# A nanobody against a Caballeronia Roadblock/LAMTOR2 protein

This site asks a binder to cover hydrophobic side chains on a helix and the neighboring β-strands while satisfying the amides and charges around them. Burying a polar group costs its hydration, so shape and hydrogen bonding have to be solved together. The target was a Roadblock/LAMTOR2 domain-containing protein from Caballeronia, and the binder was a nanobody. Nothing was measured: all structures and binding effects are computational predictions.

Target sequence: MTINSEVASEPQESPPESLRTLAAHLERALDAGRNVVLMRRDAESFSVCLGNPENEDDKLKSLGTLTASTVNEILESTRAGANRLSVGDEEYRFFRSFTQIDNVGAVVFAPA

Starting nanobody: QVQLQESGGGLVQAGGSLRLSCAASGNVDSINYMGWYRQAPGKEREFVAAINRGGTTHYADSVKGRFTISRDNAKNTVYLQMNSLKPEDTAVYYCASIFEGYWGQGTQVTVSS

A model of the two together, with the target as the first chain:
């Protein structure tokens, strides 16, 4: 009886849609040499951006939005600091941190 | 529309403990994640800890295992229990609604050696 979703014989080949979506954005961040940044847009959604919030001259590029429930699932399924995410045959390593941009909190996923 | 009020800061010797509180009032029903940032002299404000309404917690690596965030949803209050305090924990601690941009005024924590 499997009691741990991390059992190797049942790989994360079909992780939740929220984590597959994060992986897609991490690929774009890797290609651009930037980070994925999530910031609340309104009560029900977050903006997804590429950028480096440590560099004030580096403008954030909007990639779209995620629902607040999707963002909550991502935050509950990832850990602060170093993470590994498997989607199919790909593994994504990233560093998740909370920060702030213009006095509004943001979550940063920095590809490793 | 949301006011955040911190309390519990002060002076404490290294190895000691403090408990910070943050009471939220106003239109609080839309706020899921609340937590704490801190700013030491000459440094940028940094994340400390966050907790959502369901009790899911997140910590900065520098405080993990020493600090515990908790909340009382009935009182709309978030607490930060800070144990094993070090001089490098000296900072102004700000309560925040993580994603909505509401901030408290800050409370000073000073850890003497």
């Amino acid at each position: 009886m499997t009691i741990n979703s991390e059992v190797a014989s049942e790989p994360q080949e079909s992780p939740p849609e929220s984590l597959r979506t994060l992986a897609a954005h991490l690929e774009r961040a890797l290609d651009a040499g930037r980070n994925v940044v999530l910031m609340r847009r309104d009560a029900e959604s977050f903006s997804v951006c590429l950028g480096n919030p440590e560099n004030e001259d580096d403008k954030l590029k909007s990639l779209g939005t995620l629902t607040a429930s999707t963002v909550n699932e991502i935050l509950e399924s990832t850990r602060a600091g170093a993470n590994r995410l498997s989607v199919g045959d790909e593994e994504y390593r990233f560093f998740r941190s909370f920060t702030q941009i213009d006095n509004v909190g943001a979550v940063v996923f920095a590809p490793a | 529309q949301v006011q955040l009020q911190e309390s519990g800061g002060g002076l404490v010797q290294a190895g000691g403990s403090l408990r910070l509180s943050c009471a939220a009032s106003g239109n609080v029903d839309s706020i899921n994640y609340m937590g704490w940032y801190r700013q030491a002299p000459g440094k940028e404000r940094e994340f400390v800890a966050a907790i959502n309404r369901g009790g899911t917690t997140h910590y900065a690596d520098s405080v993990k295992g020493r600090f515990t965030i908790s909340r009382d949803n009935a009182k709309n209050t978030v607490y930060l229990q800070m144990n094993s305090l070090k001089p490098e924990d000296t900072a102004v601690y700000y309560c925040a609604s993580i994603f909505e941009g509401y901030w408290g005024q800050g409370t000073q924590v000073t850890v003497s050696s």

Numbering runs sequentially along each chain and follows no antibody scheme. The target's helix presented Asn72, Leu75 and Glu76, mainly to CDR1 and CDR2. Its strands presented Arg40, Phe46, Phe98, Ala106 and Val107, largely to CDR3. Each mutant was built on and compared with the reference, the best design up to that point.

## The helix and the adjoining strand

The interaction made by the Tyr33Trp + Thr56His mutant was predicted to gain strength over the starting design. In CDR1, Tyr33 had rested against target Leu75; tryptophan kept that contact and added a hydrogen bond to target Asn72, as suits a large ring with an NH donor. In CDR2, histidine retained the threonine's contact with target Glu76 and also bonded to its backbone.

Elsewhere, binder Asn52 gained a hydrogen bond to target Asn72, binder His58 gained one to the backbone of target Leu75, and binder Trp103 met target Gln100. Lost were the bonds from binder Arg45 to target Asn103 and from binder Ile98 to target Gly105, along with binder Phe99's contact with target Arg40. A better grip on the helix plausibly outweighed these losses. Both changes were carried forward as the new reference.

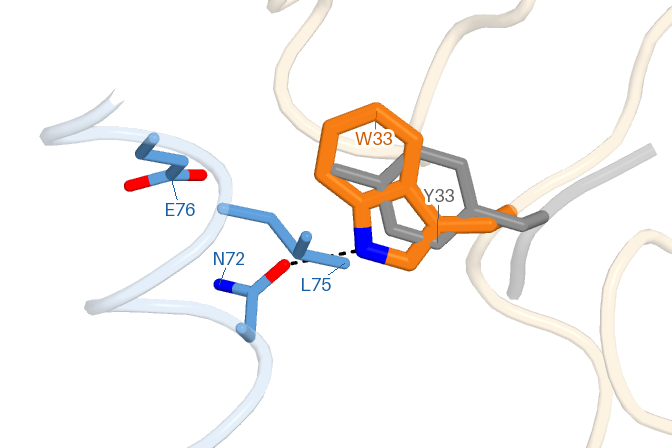
Tyr33Trp beside target Asn72, Leu75 and Glu76, with the old side chain gray, the new one orange and target residues blue. Each close-up shows one of several predicted models, with close polar atoms joined by dashes; the discussion ignores those that don't recur across predictions.

For binding to the target, His58Leu + Ile98Leu was predicted to be beneficial. His58, in CDR2, had hydrogen-bonded to target Arg96 and the Leu75 backbone while lying against Arg96 and Phe98; leucine kept only the Phe98 contact. At binder position 98, in CDR3, isoleucine and leucine both touched that same ring.

Binder Trp33 now reached target Glu76 and binder Tyr37 met target Gln100, while binder Phe99 lost touch with target Phe98. Hydrogen bonds may barely repay their cost in desolvation, so a nonpolar leucine could be the better neighbor for the ring, although neither change can be credited separately. This mutant became the reference.

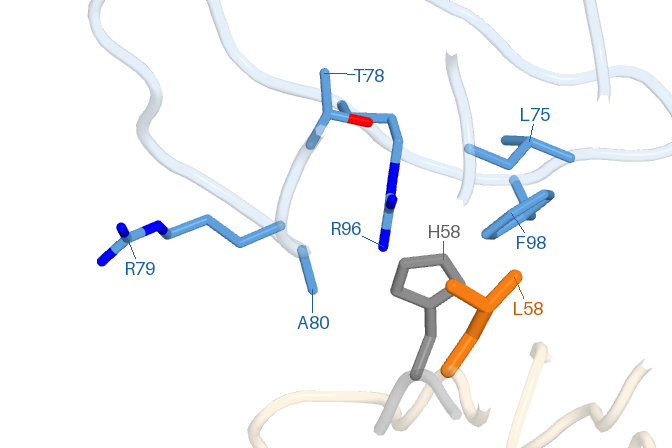
His58Leu with target Leu75, Arg96 and Phe98.

## The hydrophobic patch and its polar border

The Asn52Asp + Phe99Ile mutant appeared in the model to impair binding severely. It could not be placed reliably on the target, so there were no new contacts to read. In the reference, Asn52 of CDR2 bonded to target Asn72 and Glu76, and Phe99 of CDR3 covered target Phe46, Leu75, Ala106 and Val107. Aspartate would put a negative charge beside a glutamate, and isoleucine would probably cover less of the patch. The reference stood.

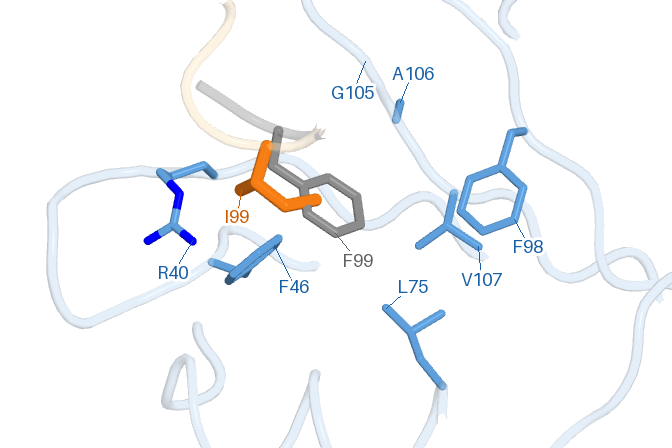
Phe99Ile, laid onto the earlier design's pose, amid target Phe46, Leu75, Ala106 and Val107.

With Asn32Leu + Leu98Arg, the binder was expected to bind far less tightly. No dependable complex emerged. Leucine could not reproduce the side-chain hydrogen bonding available to Asn32, in CDR1, beside target Asn72, and arginine brought a charge to a nonpolar contact with target Phe98. Either could explain the loss, and neither was kept.

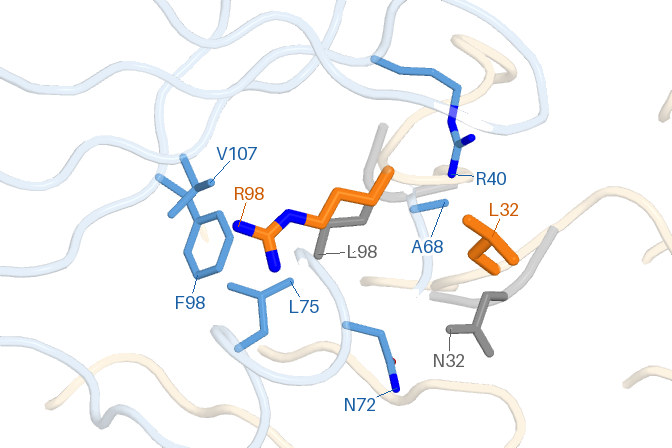
Leu98Arg and Asn32Leu, overlaid on the earlier pose, with target Asn72, Leu75 and Phe98.

In the Tyr59Thr + Phe99Leu mutant, predicted recognition of the target was much poorer than in the reference, and its placement was uncertain. Tyr59, in CDR2, had only grazed target Ala80, which made the loss of the binder's Phe99 ring the likelier cause. Leucine is hydrophobic too, but may lack the breadth to span helix and strands.

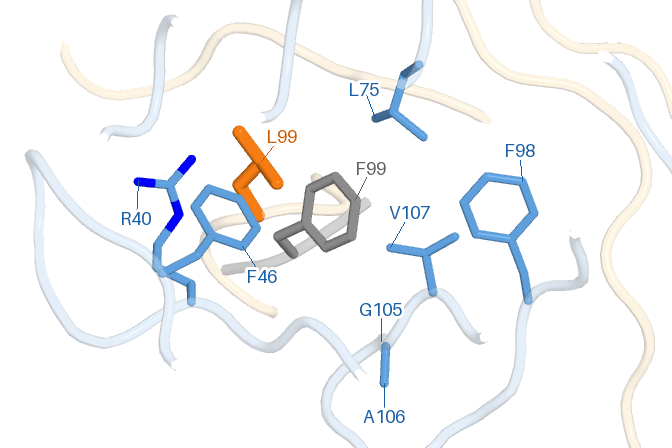
Phe99Leu, superimposed on the earlier pose, with target Phe46, Leu75, Ala106 and Val107.

The modeled interaction of the Asn32Arg + Gly101Asn mutant lost considerable strength against the reference, with no clear binding mode. Arginine can donate hydrogen bonds, but may have been too long to replace Asn32 opposite target Asn72. Gly101 had only brushed target Asn103 and Val104, though a side chain there could restrict the CDR3 backbone.

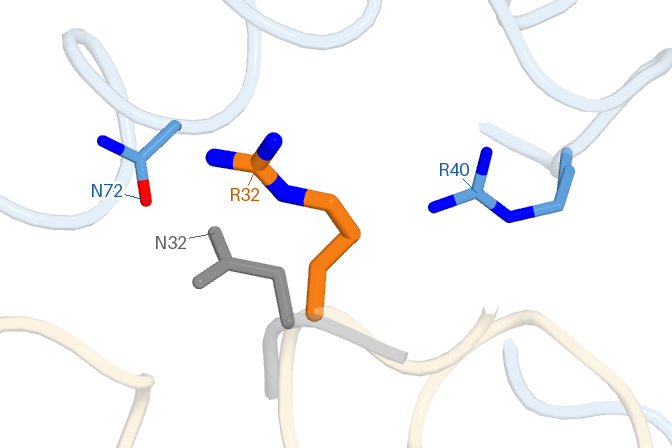
Asn32Arg, set on the earlier pose, near target Arg40 and Asn72.

## CDR1 and CDR2 along the helix

For binding, Asn32Tyr + Trp33Ile was predicted to be very harmful. The mutant's position on the target was unresolved. Both original residues had bonded to target Asn72, and Trp33 also lay across target Leu75 and Glu76. Tyrosine would displace the polar group outward, while isoleucine offered neither a side-chain donor nor a broad face.

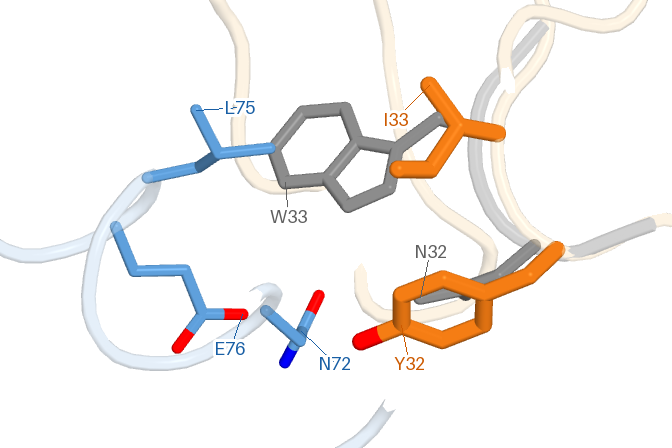
Asn32Tyr and Trp33Ile, laid onto the earlier pose, facing target Asn72, Leu75 and Glu76.

Modeling Trp33Thr + Leu58Met suggested greatly impaired binding, without a trustworthy arrangement of the two chains. Threonine has a hydroxyl, but was probably too short to reach target Asn72 while covering Leu75 as the indole had. Methionine was a milder replacement for the leucine beside target Phe98, and its own effect remained unknown.

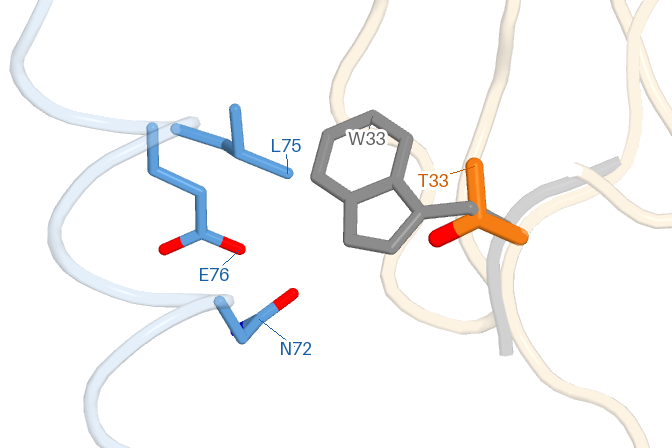
Trp33Thr, overlaid on the earlier pose, with target Asn72, Leu75 and Glu76.

With Trp33Tyr + His56Ser, the binder was expected to hold the target much less tightly, and its contacts could not be assigned. Tyrosine kept an aromatic ring, but in the starting design it had touched target Leu75 without bonding to Asn72. Serine offered less surface than histidine to target Glu76, so both changes plausibly loosened the hold on the helix.

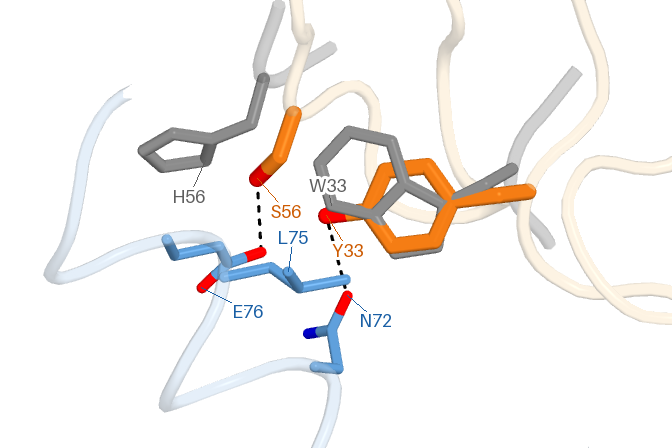
Trp33Tyr and His56Ser beside target Asn72, Leu75 and Glu76.

In the Asn32Tyr + His56Arg mutant, computed recognition fell far below that of the reference. Arginine might have paired with target Glu76, against which His56 had rested, but no credible complex formed to show this. Tyrosine again replaced the small amide bonded to target Asn72, and could have masked any benefit.

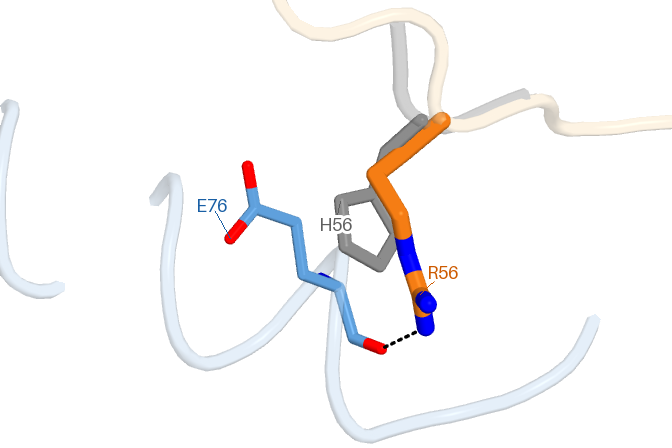
His56Arg next to target Glu76.

## CDR3 against the strands

The interaction of the Leu98Phe + Gly101Leu mutant was predicted to weaken sharply, leaving its binding geometry in doubt. Two phenylalanines can pack well, but the space that binder Leu98 occupied against target Phe98 may not admit a rigid ring. Replacing glycine also added bulk near target Asn103 and Val104, so crowding at either position was possible.

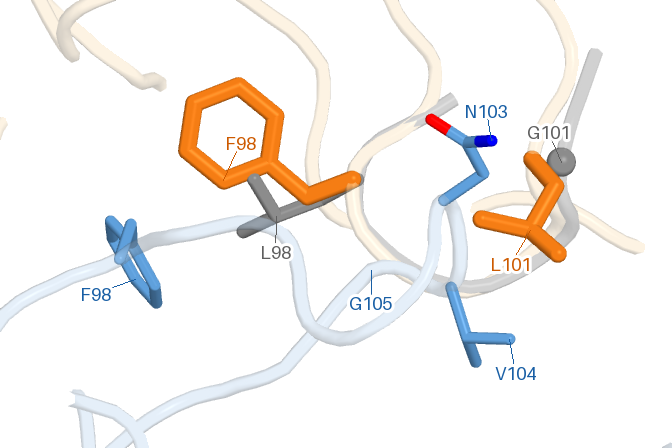
Leu98Phe and Gly101Leu with target Phe98, Asn103, Val104 and Gly105.

His56Pro + Leu98Lys was computed to be highly detrimental to binding, and the nanobody found no convincing seat. Proline removed the imidazole lying against target Glu76 and would constrain the CDR2 backbone. Lysine, like arginine earlier, put a charge where leucine had met target Phe98, probably at a cost in desolvation.

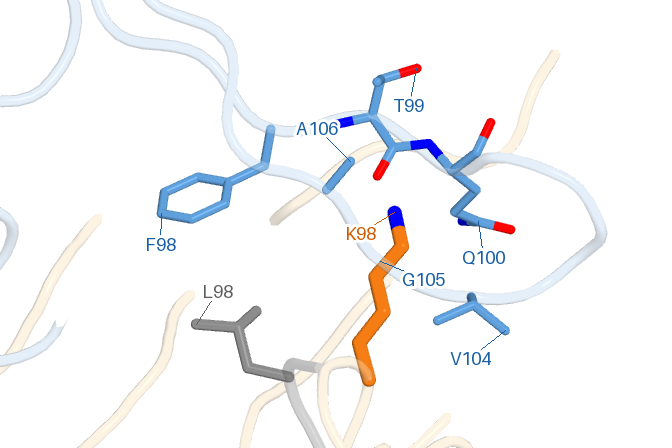
Leu98Lys, set on the earlier pose, near target Phe98, Val104 and Gly105.

When Trp33Ile + Leu98Tyr was modeled, binding appeared badly impaired and the docking was unreliable. Isoleucine again gave up the indole's hydrogen bond to target Asn72, and tyrosine brought bulk and a hydroxyl to the contact with target Phe98. The result was consistent with a preference for a compact aliphatic residue there, but the loss of tryptophan could have sufficed.

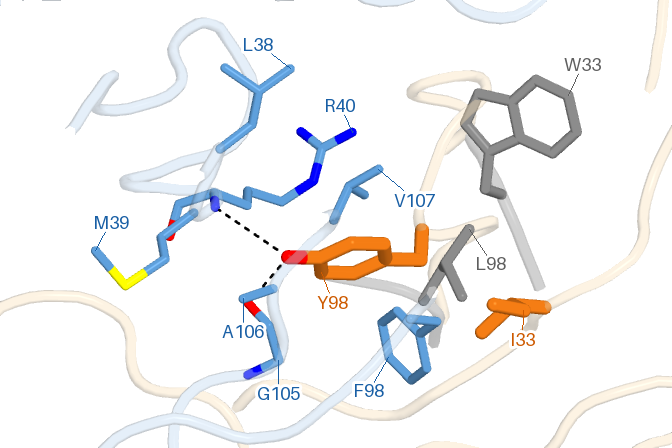
Leu98Tyr and Trp33Ile, in a view showing target Arg40, Phe98, Gly105 and Val107.

With Asn32Thr + Phe99Ser, much weaker binding was expected, and no well-defined complex was obtained. Threonine is polar but shorter than the asparagine that had reached target Asn72. Serine was the more drastic change, presumably leaving target Phe46, Leu75, Ala106 and Val107 without their hydrophobic cover.

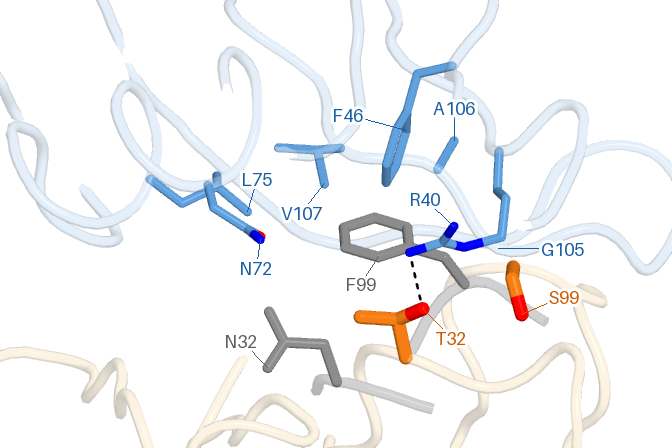
Phe99Ser and Asn32Thr with target Phe46, Asn72, Leu75 and Val107.

## CDR2 and the polar rim

In the Asn32Lys + Asn52Gln mutant, predicted recognition was far poorer than in the reference, with the interface left undetermined. The two asparagines had converged on target Asn72, and Asn52 also bonded to target Glu76. Both replacements could still donate hydrogen bonds, but were longer and more flexible, suggesting that reach mattered as well as polarity.

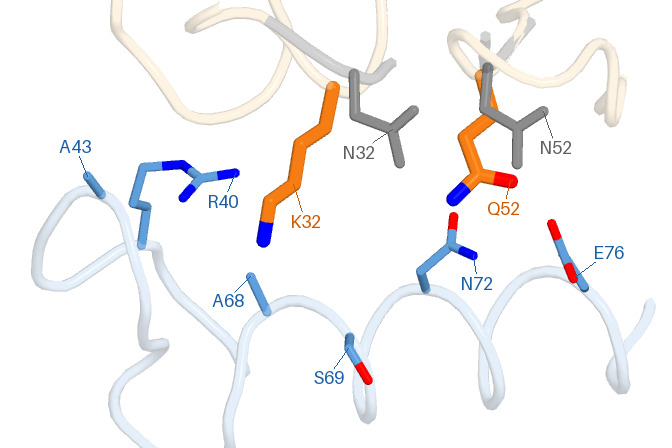
Asn52Gln and Asn32Lys, superimposed on the earlier pose, near target Arg40, Asn72 and Glu76.

The Asn52Met + Leu58Ile mutant lost much of the reference's predicted binding strength and could not be positioned with assurance. Methionine lacked the amide that had linked target Asn72 and Glu76. Isoleucine stayed nonpolar beside target Phe98 but branches closer to the backbone. The missing amide seemed the likelier problem.

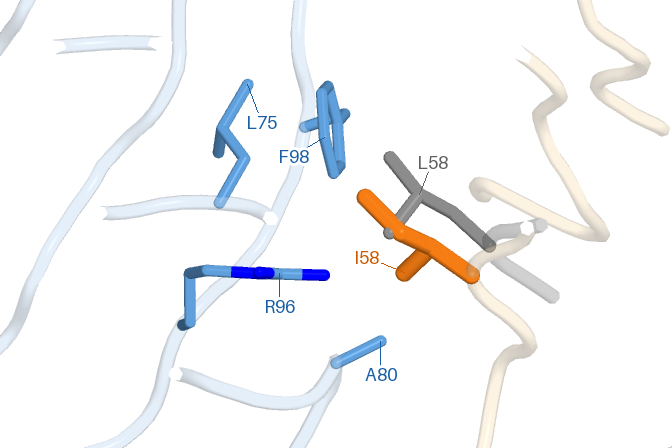
Leu58Ile with target Leu75, Ala80, Arg96 and Phe98.

For binding, Trp33Tyr + His56Thr was predicted to be strongly harmful. This restored the starting residues at both positions while keeping binder Leu58 and Leu98, and so confirmed the joint importance, in the model, of the rings facing target Asn72, Leu75 and Glu76. Unlike the starting design, this mutant had no interpretable interface. The leucines may therefore help only when the helix is firmly held, though the contacts did not show why.

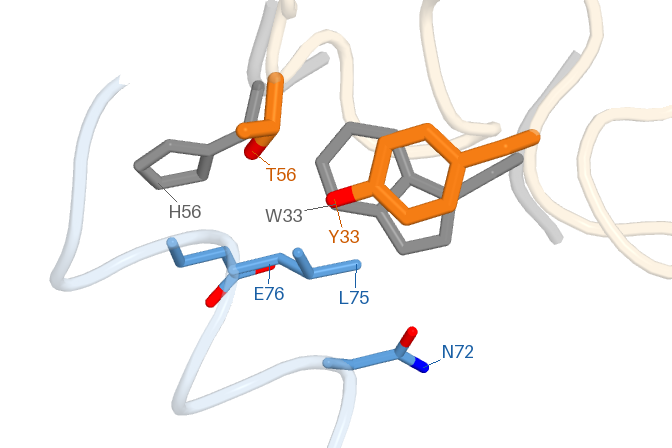
Trp33Tyr and His56Thr opposite target Asn72, Leu75 and Glu76.

The model of Phe99Ser + Glu100Gly indicated severely impaired binding and gave no secure placement. These neighboring CDR3 changes removed both the ring over the hydrophobic patch and the carboxylate that had formed a salt bridge with target Arg40. Since serine had also accompanied a large loss earlier, the salt bridge's own worth could not be judged.

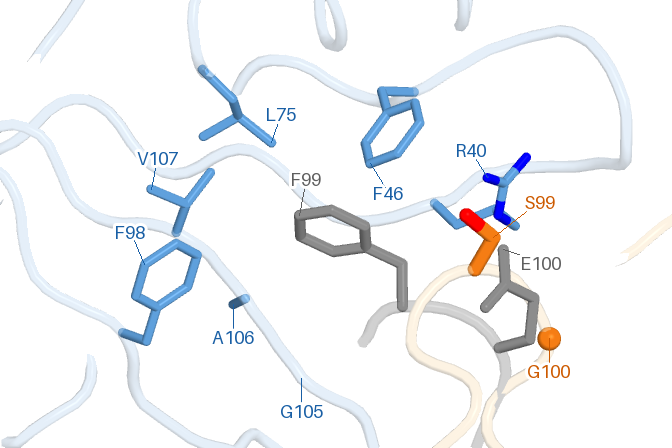
Phe99Ser and Glu100Gly, laid onto the earlier pose, with target Arg40, Phe46, Leu75 and Val107.

## What the target asks of a binder

The best design overall carried Tyr33Trp + Thr56His + His58Leu + Ile98Leu. It was predicted to bind far better than the starting nanobody, with moderate confidence in its interface.

Final nanobody: QVQLQESGGGLVQAGGSLRLSCAASGNVDSINWMGWYRQAPGKEREFVAAINRGGHTLYADSVKGRFTISRDNAKNTVYLQMNSLKPEDTAVYYCASLFEGYWGQGTQVTVSS

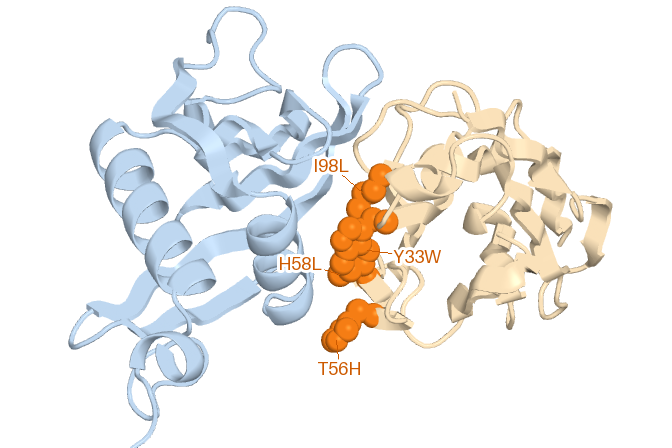
The whole final complex, with the target pale blue, the binder pale orange and side chains that differ from the start as orange spheres.

Every mutant carried paired changes, so preferences at single positions remain inferences. Along the helix, the predictions favored short, neutral amides at binder positions 32 and 52 for target Asn72, with the latter also reaching Glu76. They favored tryptophan at 33, combining a hydrogen bond with cover for target Leu75, together with histidine at 56 against Glu76.

Over the strands, they favored leucines at binder 58 and 98 beside target Phe98, and phenylalanine at binder 99 spanning target Phe46, Leu75, Ala106 and Val107. The best model also retained binder Glu100 opposite target Arg40. Its framework, never varied, contributed Phe47 against target Phe98, and Tyr37, Arg45 and Trp103 around target Gln100.

The predictions argued against shrinking the rings at binder 33 and 99, replacing the amides at 32 and 52, putting charge or aromatic bulk at 98 and, more tentatively, adding a side chain at 101.